# Fitting an antibody to the loops of a PAAR domain

A surface made mostly of loops offers exposed backbone that needs hydrogen-bond partners. This one, on a PAAR domain-containing protein from Pseudomonadota, also mixes greasy proline and isoleucine with histidines, cysteines and positively charged arginines. A binder has to accommodate all of them at close quarters.

Target sequence: MKVPACLGDPTSHGGKIITASSSYVFHSRKAAVLDDLVSCPIHGDNPIVESGDGFSDEGRSLVVSGCRSRCGAVVLPGDAGVTIR

Starting antibody Fv: VH: DVQLQESGPSLVKPSQTLSLTCSVTGDSITSSAWSWIRKFPGNRLEYMGYVASDGTTDYNPSLKSRISITRDTSKNQYYLDLNSVTTEDTATYYCANLNKNYWGQGTLVTVSA VL: DIVLTQSPATLSVTPGNSVSLSCRASQSVLDVLHWYQQKSHESPRLLIKYVSERMSGIPSRFSGSGSGTDFTLSINSVETEDFGMYFCQQSVELPLTFGGGTKLEIK

The predicted pose of the binder on its target:
């Protein structure tokens, strides 16, 4: 399943997406593309290094949930994607 | 010129709470996340947890029912409380900022009757 | 938890010779693997981050390689100040975990 990742979406390291450079907007939040930044309590700000297949905005691939940043953090869904632990 | 210094008791009795302070100079504790790491006899290192710049915490699941990490931003200090200690908690305790690669010198805490 | 297994546990070497220290992960840690040195009575010192990125001030005789689950720290021409403990550490996922260490000692 491919869910666009947007500004403010959380990461598995306790961080979030802090830049979103695409022209796409989902639920009033801009979607991120490859090389947009996440914050990380452990590693500091670092770029997203994975993106979704076949989805692009002006030659830049959109980031989807499940993509990783340089520090290995996984982008998580921004909505109530939280489940019982 | 950033310095981290652990302080607290060197001896704690079983079942008590181990309480340590990390004093930070040269940087603000609200600018980053700050961690506790311990080294057991036999040289095993264990990540214990952190307190982040926004005050949220992460704890190693192995310690989650016993650990609390807090801070006092006015004193630029953060704290470790480890409840219900046993002799297996004997270790050298370090405060650290892993993002910026800052480490304290460590403090040995012995848990003994 | 991701388990990091270091081998050998102890490595005896004559200064001037070269050594390799192994770290193996129980599952992929991508390239989010770091190496620390710890000498007696000192705090851990970060040598290399992200497999191969040497920290400022670390001599060029230290280098790292590997990916996924298999990693190596190499020390060319070991010097007497290099003796001590070496730990690998992953930060790809929480909780952060360390390897059990390799002791580098004089032969």
């Amino acid at each position: 399943m491919k869910v666009p990742a947007c500004l403010g979406d959380p990461t598995s390291h306790g961080g979030k997406i802090i830049t979103a450079s695409s022209s796409y907007v989902f639920h009033s939040r801009k979607a991120a593309v490859l090389d947009d930044l996440v914050s990380c309590p452990i590693h500091g700000d670092n770029p997203i290094v994975e993106s979704g297949d076949g989805f692009s905005d002006e030659g830049r691939s959109l980031v989807v949930s499940g993509c990783r940043s340089r520090c290995g953090a996984v982008v998580l869904p921004g909505d109530a994607g939280v489940t019982i632990r | 010129d950033v310095q981290l210094q652990e302080s607290g008791p060197s001896l704690v009795k079983p079942s008590q709470t181990l309480s340590l302070t990390c004093s930070v100079t040269g940087d603000s504790i609200t600018s980053s996340a700050w961690s506790w790491i311990r080294k057991f006899p036999g040289n095993r290192l264990e990540y214990m947890g952190y307190v982040a710049s926004d005050g949220t915490t992460d704890y190693n699941p192995s310690l989650k029912s016993r650990i609390s990490i807090t801070r006092d931003t006015s004193k630029n200090q953060y704290y470790l409380d480890l409840n219900s200690v046993t002799t297996e908690d004997t270790a050298t305790y370090y405060c650290a900022n892993l993002n910026k690669n800052y480490w304290g010198q460590g403090t040995l805490v012995t848990v003994s009757a | 938890d991701i388990v990091l297994t270091q081998s050998p546990a102890t490595l005896s070497v004559t200064p001037g010779n070269s050594v390799s220290l192994s770290c193996r992960a129980s599952q992929s840690v991508l390239d989010v693997l770091h190496w620390y040195q710890q000498k007696s009575h000192e705090s851990p010192r970060l040598l290399i981050k992200y497999v191969s990125e040497r920290m400022s001030g670390i001599p060029s005789r230290f280098s790292g390689s590997g990916s996924g689950t298999d990693f190596t720290l190499s020390i060319n021409s070991v010097e007497t100040e290099d003796f001590g403990m070496y730990f690998c550490q992953q930060s790809v996922e929480l909780p952060l975990t360390f390897g059990g260490g390799t002791k580098l000692e004089i032969k």

H: and L: mark the binder's heavy and light chains, each numbered sequentially, and unprefixed residues belong to the target. Every structure and outcome here is computed, and none has been confirmed by experiment. Each mutant is compared with the reference, the best design so far.

## H:alanine 52 to phenylalanine, L:tyrosine 50 to phenylalanine

H:Ala52 grazes Pro41, while L:Tyr50 rests against Arg70 and Cys71. Do these replacements disrupt association with the target?

Prediction: Yes, severely.

The mutant has no reliable pose. Added bulk near Pro41 or the missing hydroxyl could be responsible, but their effects cannot be separated.

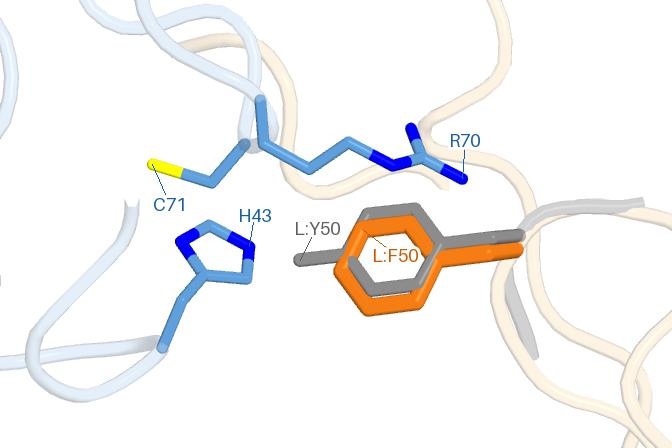
L:Tyr50 to phenylalanine, overlaid on the earlier pose near His43, Arg70 and Cys71, with the old side chain gray, the new one orange and target residues blue. In every panel, a dashed line is a polar contact in that particular model; the text counts only contacts that most of the models share.

## L:valine 32 to serine

L:Val32, in CDR-L1, leans on Cys71. How would binding shift with serine here?

Prediction: It would likely weaken greatly.

No convincing complex emerges. Serine is smaller and polar, so it probably cannot supply the nonpolar cover that valine gives the cysteine.

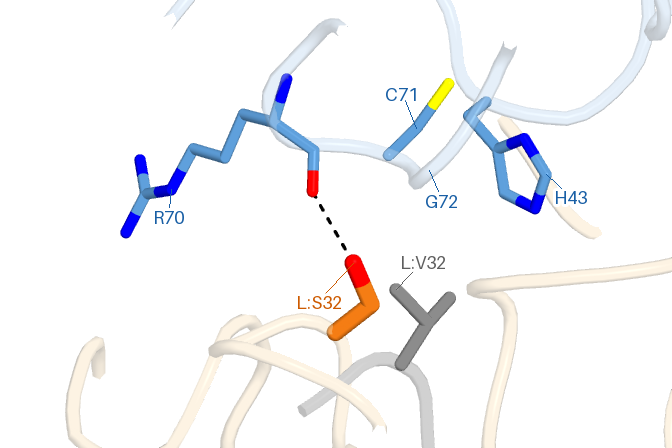
L:Val32 to serine, with His43, Arg70, Cys71 and Gly72.

## L:valine 92 to isoleucine

In CDR-L3, L:Val92 touches Gly72 and hydrogen-bonds to His13 through its own backbone. Is isoleucine likely to make the binder stickier?

Prediction: Yes, likely stickier, and this becomes the reference.

The contacts stay the same, so they do not explain the gain. The extra carbon may fill the space slightly better.

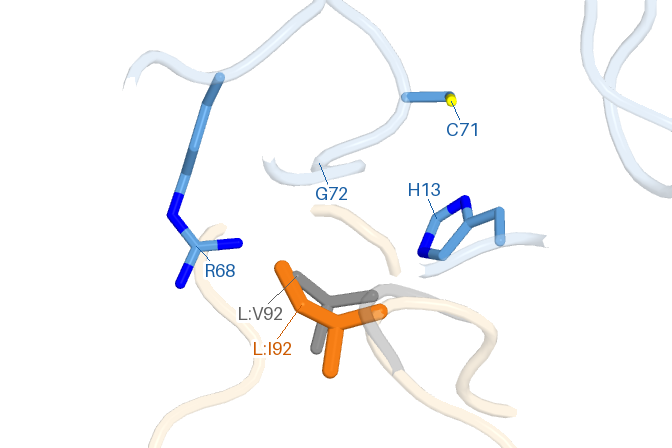
L:Val92 to isoleucine, with His13, Arg68, Cys71 and Gly72.

## H:asparagine 99 to glutamine

H:Asn99, in CDR-H3, shares a backbone-to-backbone hydrogen bond with Ile42, lies against His43 and bonds to the backbone of Gly44. Does glutamine compromise recognition?

Prediction: No, recognition improves, and the replacement is kept.

H:Gln99 preserves the Ile42 and His43 contacts but trades the Gly44 hydrogen bond for packing. Its longer side chain may lie more comfortably along this loop.

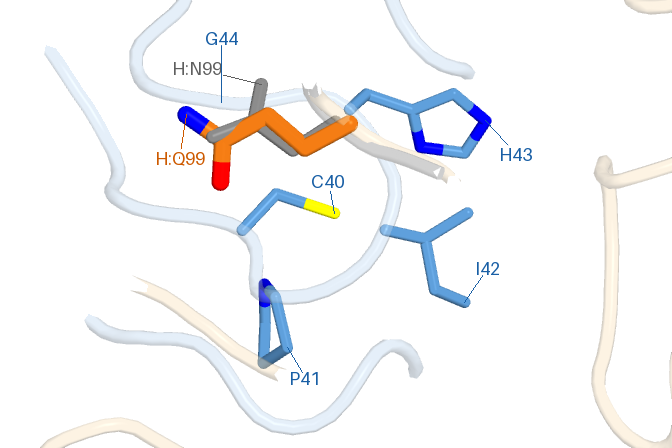
H:Asn99 to glutamine, with the target loop from Cys40 to Gly44.

## L:leucine 30 to glycine, L:leucine 96 to isoleucine

L:Leu30 meets Arg68, and L:Leu96 meets Ile42. Does this mutant bind better, worse or the same?

Prediction: About the same, so neither replacement is kept.

L:Gly30 loses touch with the target, while L:Ile96 still meets Ile42. The L:Leu30 contact may be dispensable, or the replacements may offset each other.

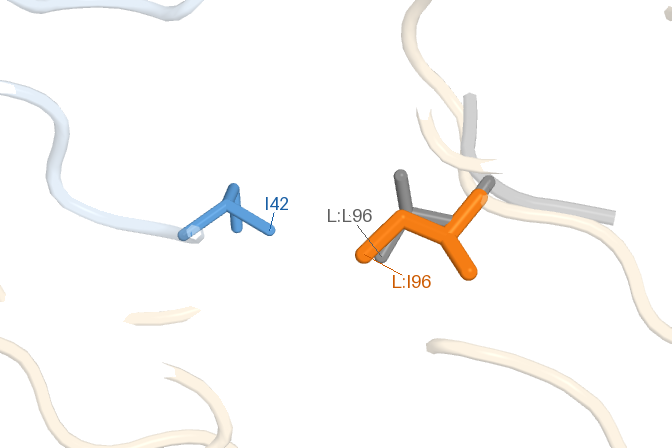
L:Leu96 to isoleucine, with Ile42.

## L:aspartate 31 to glutamate

L:Asp31 forms a salt bridge with Arg70. Does glutamate disrupt association?

Prediction: Yes, association suffers.

L:Glu31 finds no lasting partner, and L:Leu94 loses a contact the reference makes with His13. The charge is unchanged, which suggests that the bridge depends on aspartate's shorter reach.

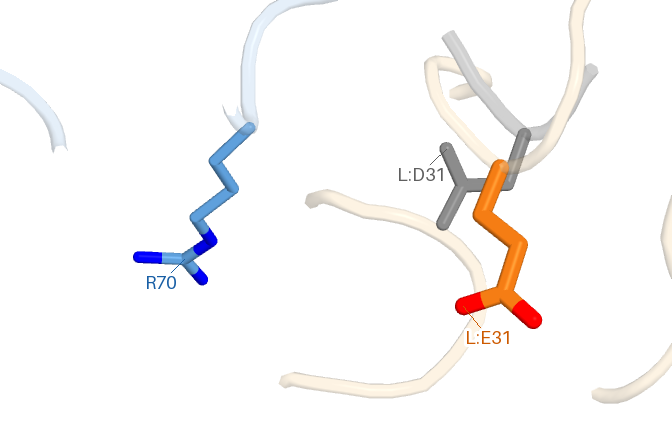
L:Asp31 to glutamate, with Arg70.

## H:aspartate 58 to tyrosine, L:leucine 96 to isoleucine

H:Asp58, in CDR-H2, has no persistent target contact, while L:Leu96 sits against Ile42. How would binding shift with both replaced?

Prediction: It would probably strengthen, and both are carried forward.

H:Tyr58 also stays clear of the target, and L:Ile96 keeps the Ile42 contact, so the contacts offer no explanation. Neither replacement is tried alone, and the credit belongs to the pair.

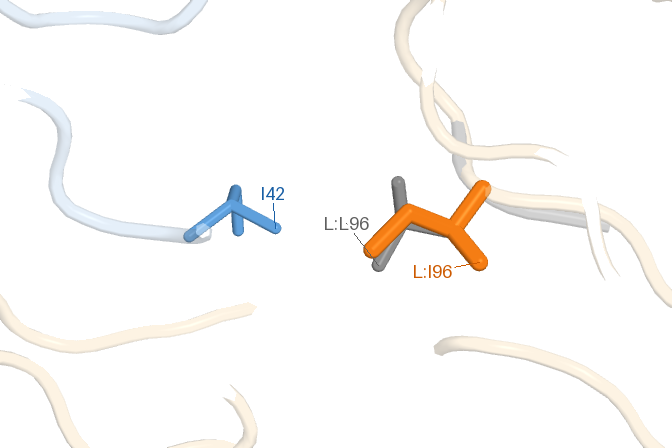
L:Leu96 to isoleucine, with Ile42.

## L:serine 91 to lysine

L:Ser91 hydrogen-bonds to His43 and, through its backbone, to His13. Is lysine likely to make the binder stickier?

Prediction: No, likely less sticky.

L:Lys91 keeps the His13 bond, bonds to the Ile42 backbone and presses on Ile42 and His43, but the His43 hydrogen bond disappears. H:Gln99 loses its backbone pairing with Ile42 and picks up the Cys40 backbone and Pro41. The long lysine seems to rearrange a network that suits serine, and the new contacts do not compensate.

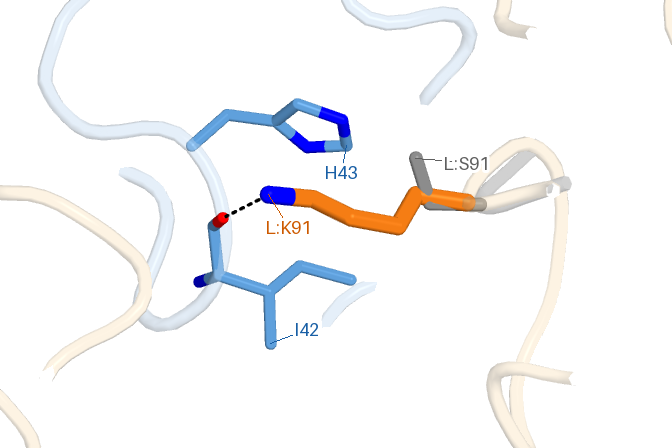
L:Ser91 to lysine, with Ile42 and His43.

## L:isoleucine 92 to threonine

In the current reference, L:Ile92 touches Arg68 as well as Gly72. Does threonine compromise recognition?

Prediction: Yes, recognition is compromised.

The backbone bond to His13 survives, but the packing is gone. Threonine is branched like isoleucine, yet its hydroxyl probably suits this spot less well than hydrocarbon does.

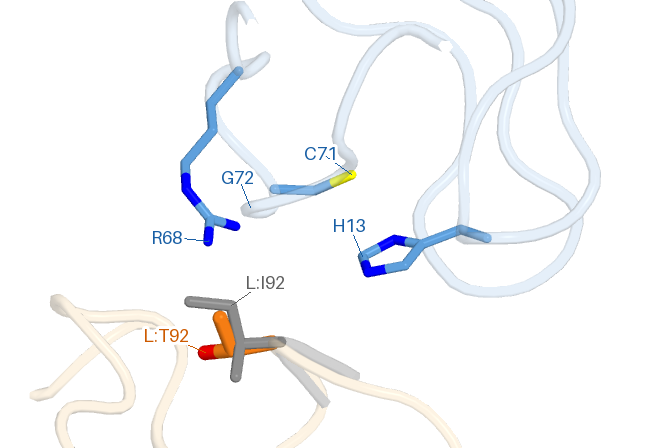
L:Ile92 to threonine, with His13, Arg68, Cys71 and Gly72.

## L:tyrosine 50 to aspartate

The ring of L:Tyr50, in CDR-L2, covers Arg70 and Cys71. Is the aspartate mutant better, worse or the same at binding?

Prediction: Worse.

L:Asp50 makes no stable contact despite the nearby arginine, and L:Val32 comes away from Cys71. A short acid apparently cannot stand in for the ring's broad surface.

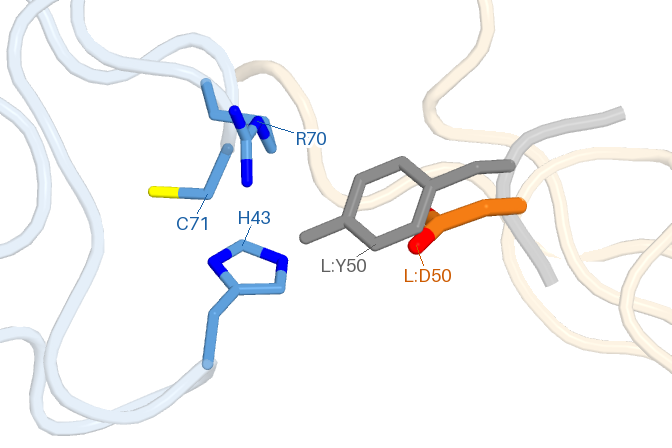
L:Tyr50 to aspartate, with His43, Arg70 and Cys71.

## L:isoleucine 92 to valine

L:Ile92 lies against Arg68 and Gly72, with its backbone bonded to His13. Does returning to valine disrupt association?

Prediction: No, association is essentially unaffected, and isoleucine stays.

L:Val92 gives up only Arg68. Isoleucine's earlier advantage does not recur, so it may be modest or depend on the surrounding replacements.

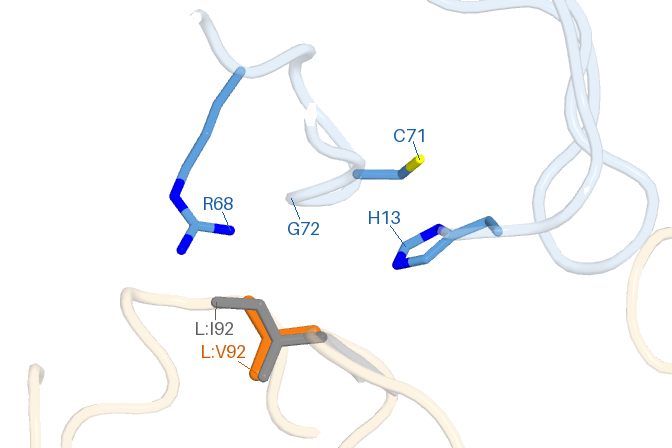
L:Ile92 to valine, with His13, Arg68, Cys71 and Gly72.

## H:alanine 33 to leucine, L:isoleucine 92 to histidine

H:Ala33, in CDR-H1, nestles against Pro41, and L:Ile92 against Arg68 and Gly72. How would binding shift with these replacements?

Prediction: It would likely weaken sharply.

The complex cannot be placed with confidence. Leucine may crowd Pro41, histidine may be too polar or bulky for its spot, or both.

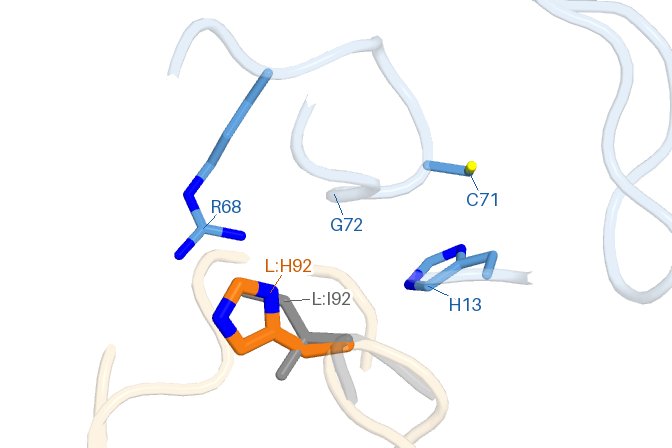
L:Ile92 to histidine, overlaid on the earlier pose near His13, Arg68, Cys71 and Gly72.

## L:tyrosine 50 to glutamate, L:serine 91 to asparagine

L:Tyr50 shields Arg70 and Cys71, while L:Ser91 bonds to His13 and His43. Is this pair likely to make the binder stickier?

Prediction: No, likely far less sticky.

No dependable pose results. Losing the ring and enlarging the serine both echo earlier setbacks, though their shares here are unknown.

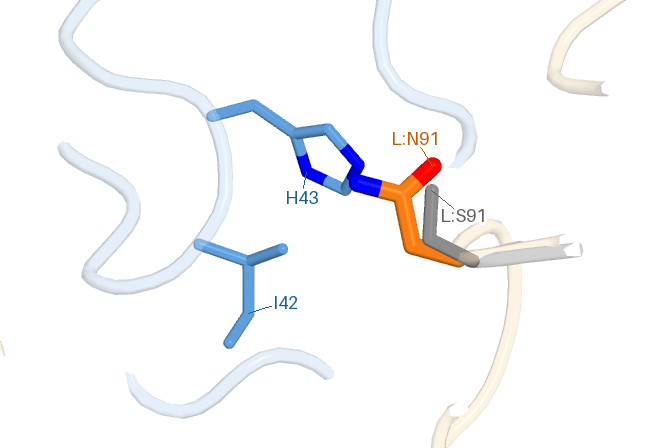
L:Ser91 to asparagine, overlaid on the earlier pose near Ile42 and His43.

## H:tyrosine 50 to aspartate, H:leucine 98 to phenylalanine

H:Tyr50 bonds to the His13 backbone and lies across Pro41 and Ile42, while H:Leu98 only brushes Ile42. Do these replacements compromise recognition?

Prediction: Yes, heavily.

The binder has no well-defined placement. Losing the tyrosine's packing and hydrogen bond is a plausible cause, but crowding by phenylalanine cannot be excluded.

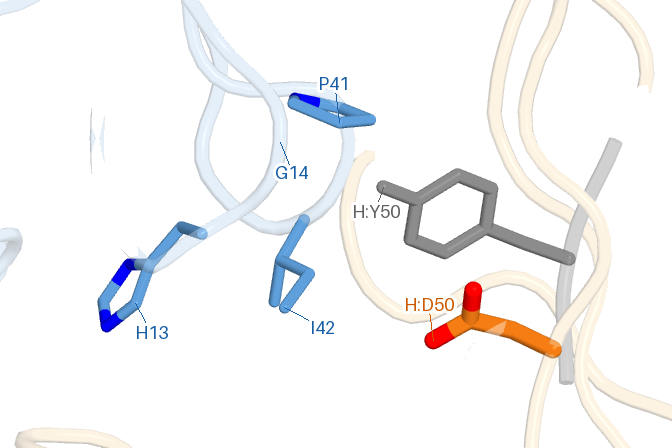
H:Tyr50 to aspartate, with His13, Gly14, Pro41 and Ile42.

## H:leucine 98 to lysine

H:Leu98, in CDR-H3, sits at the fringe of Ile42. Is the lysine mutant better, worse or the same at binding?

Prediction: About the same, so leucine stays.

H:Lys98 makes equally faint contact. The position is probably peripheral enough to tolerate a flexible, charged side chain.

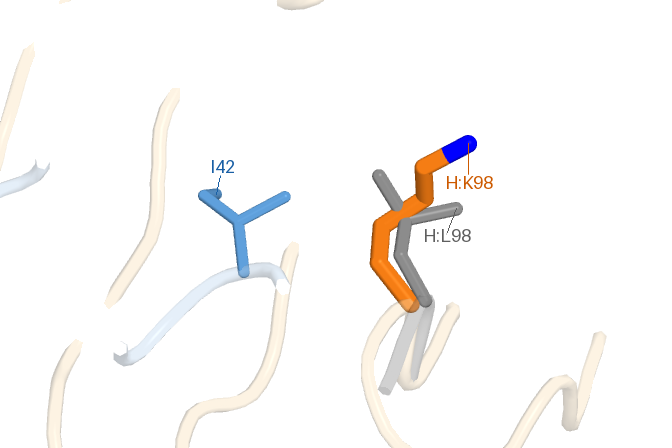
H:Leu98 to lysine, with Ile42.

## What this target wants

The best design carries H:Tyr58, H:Gln99, L:Ile92 and L:Ile96. It has a confidently modelled interface and is predicted to bind far better than the start.

Its sequence: VH: DVQLQESGPSLVKPSQTLSLTCSVTGDSITSSAWSWIRKFPGNRLEYMGYVASDGTTYYNPSLKSRISITRDTSKNQYYLDLNSVTTEDTATYYCANLQKNYWGQGTLVTVSA VL: DIVLTQSPATLSVTPGNSVSLSCRASQSVLDVLHWYQQKSHESPRLLIKYVSERMSGIPSRFSGSGSGTDFTLSINSVETEDFGMYFCQQSIELPITFGGGTKLEIK

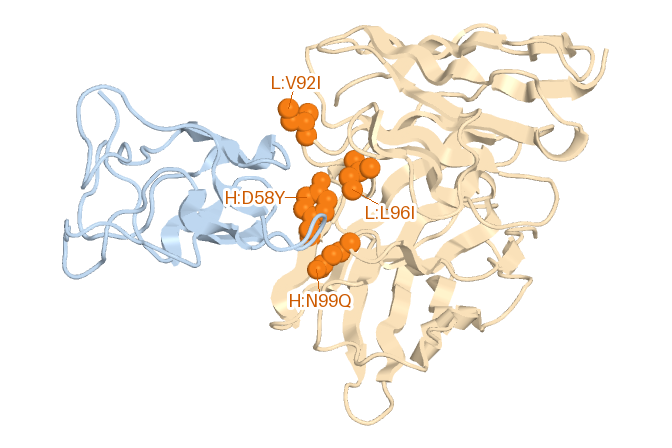
The final complex, with the target pale blue, the binder pale orange and side chains that differ from the start as orange spheres.

Around Pro41 and Ile42, the favored design offers small H:Ala33, aromatic H:Tyr50 and aliphatic L:Leu94 and L:Ile96, though none is tested in isolation. The predictions favor glutamine at H:99 along the same loop, a small serine at L:91 bonding to His43, and isoleucine or valine at L:92 beside Gly72.

Around Arg70 and Cys71, they favor nonpolar L:Val32, the ring of L:Tyr50 and the short acid L:Asp31, with L:Glu53 also forming a salt bridge to Arg70. They argue against small polar side chains at L:32 and L:92, an acid at L:50, and longer side chains at L:31 and L:91. Bulky additions near Pro41 and Ile42 also deserve caution, although that evidence comes only from paired replacements.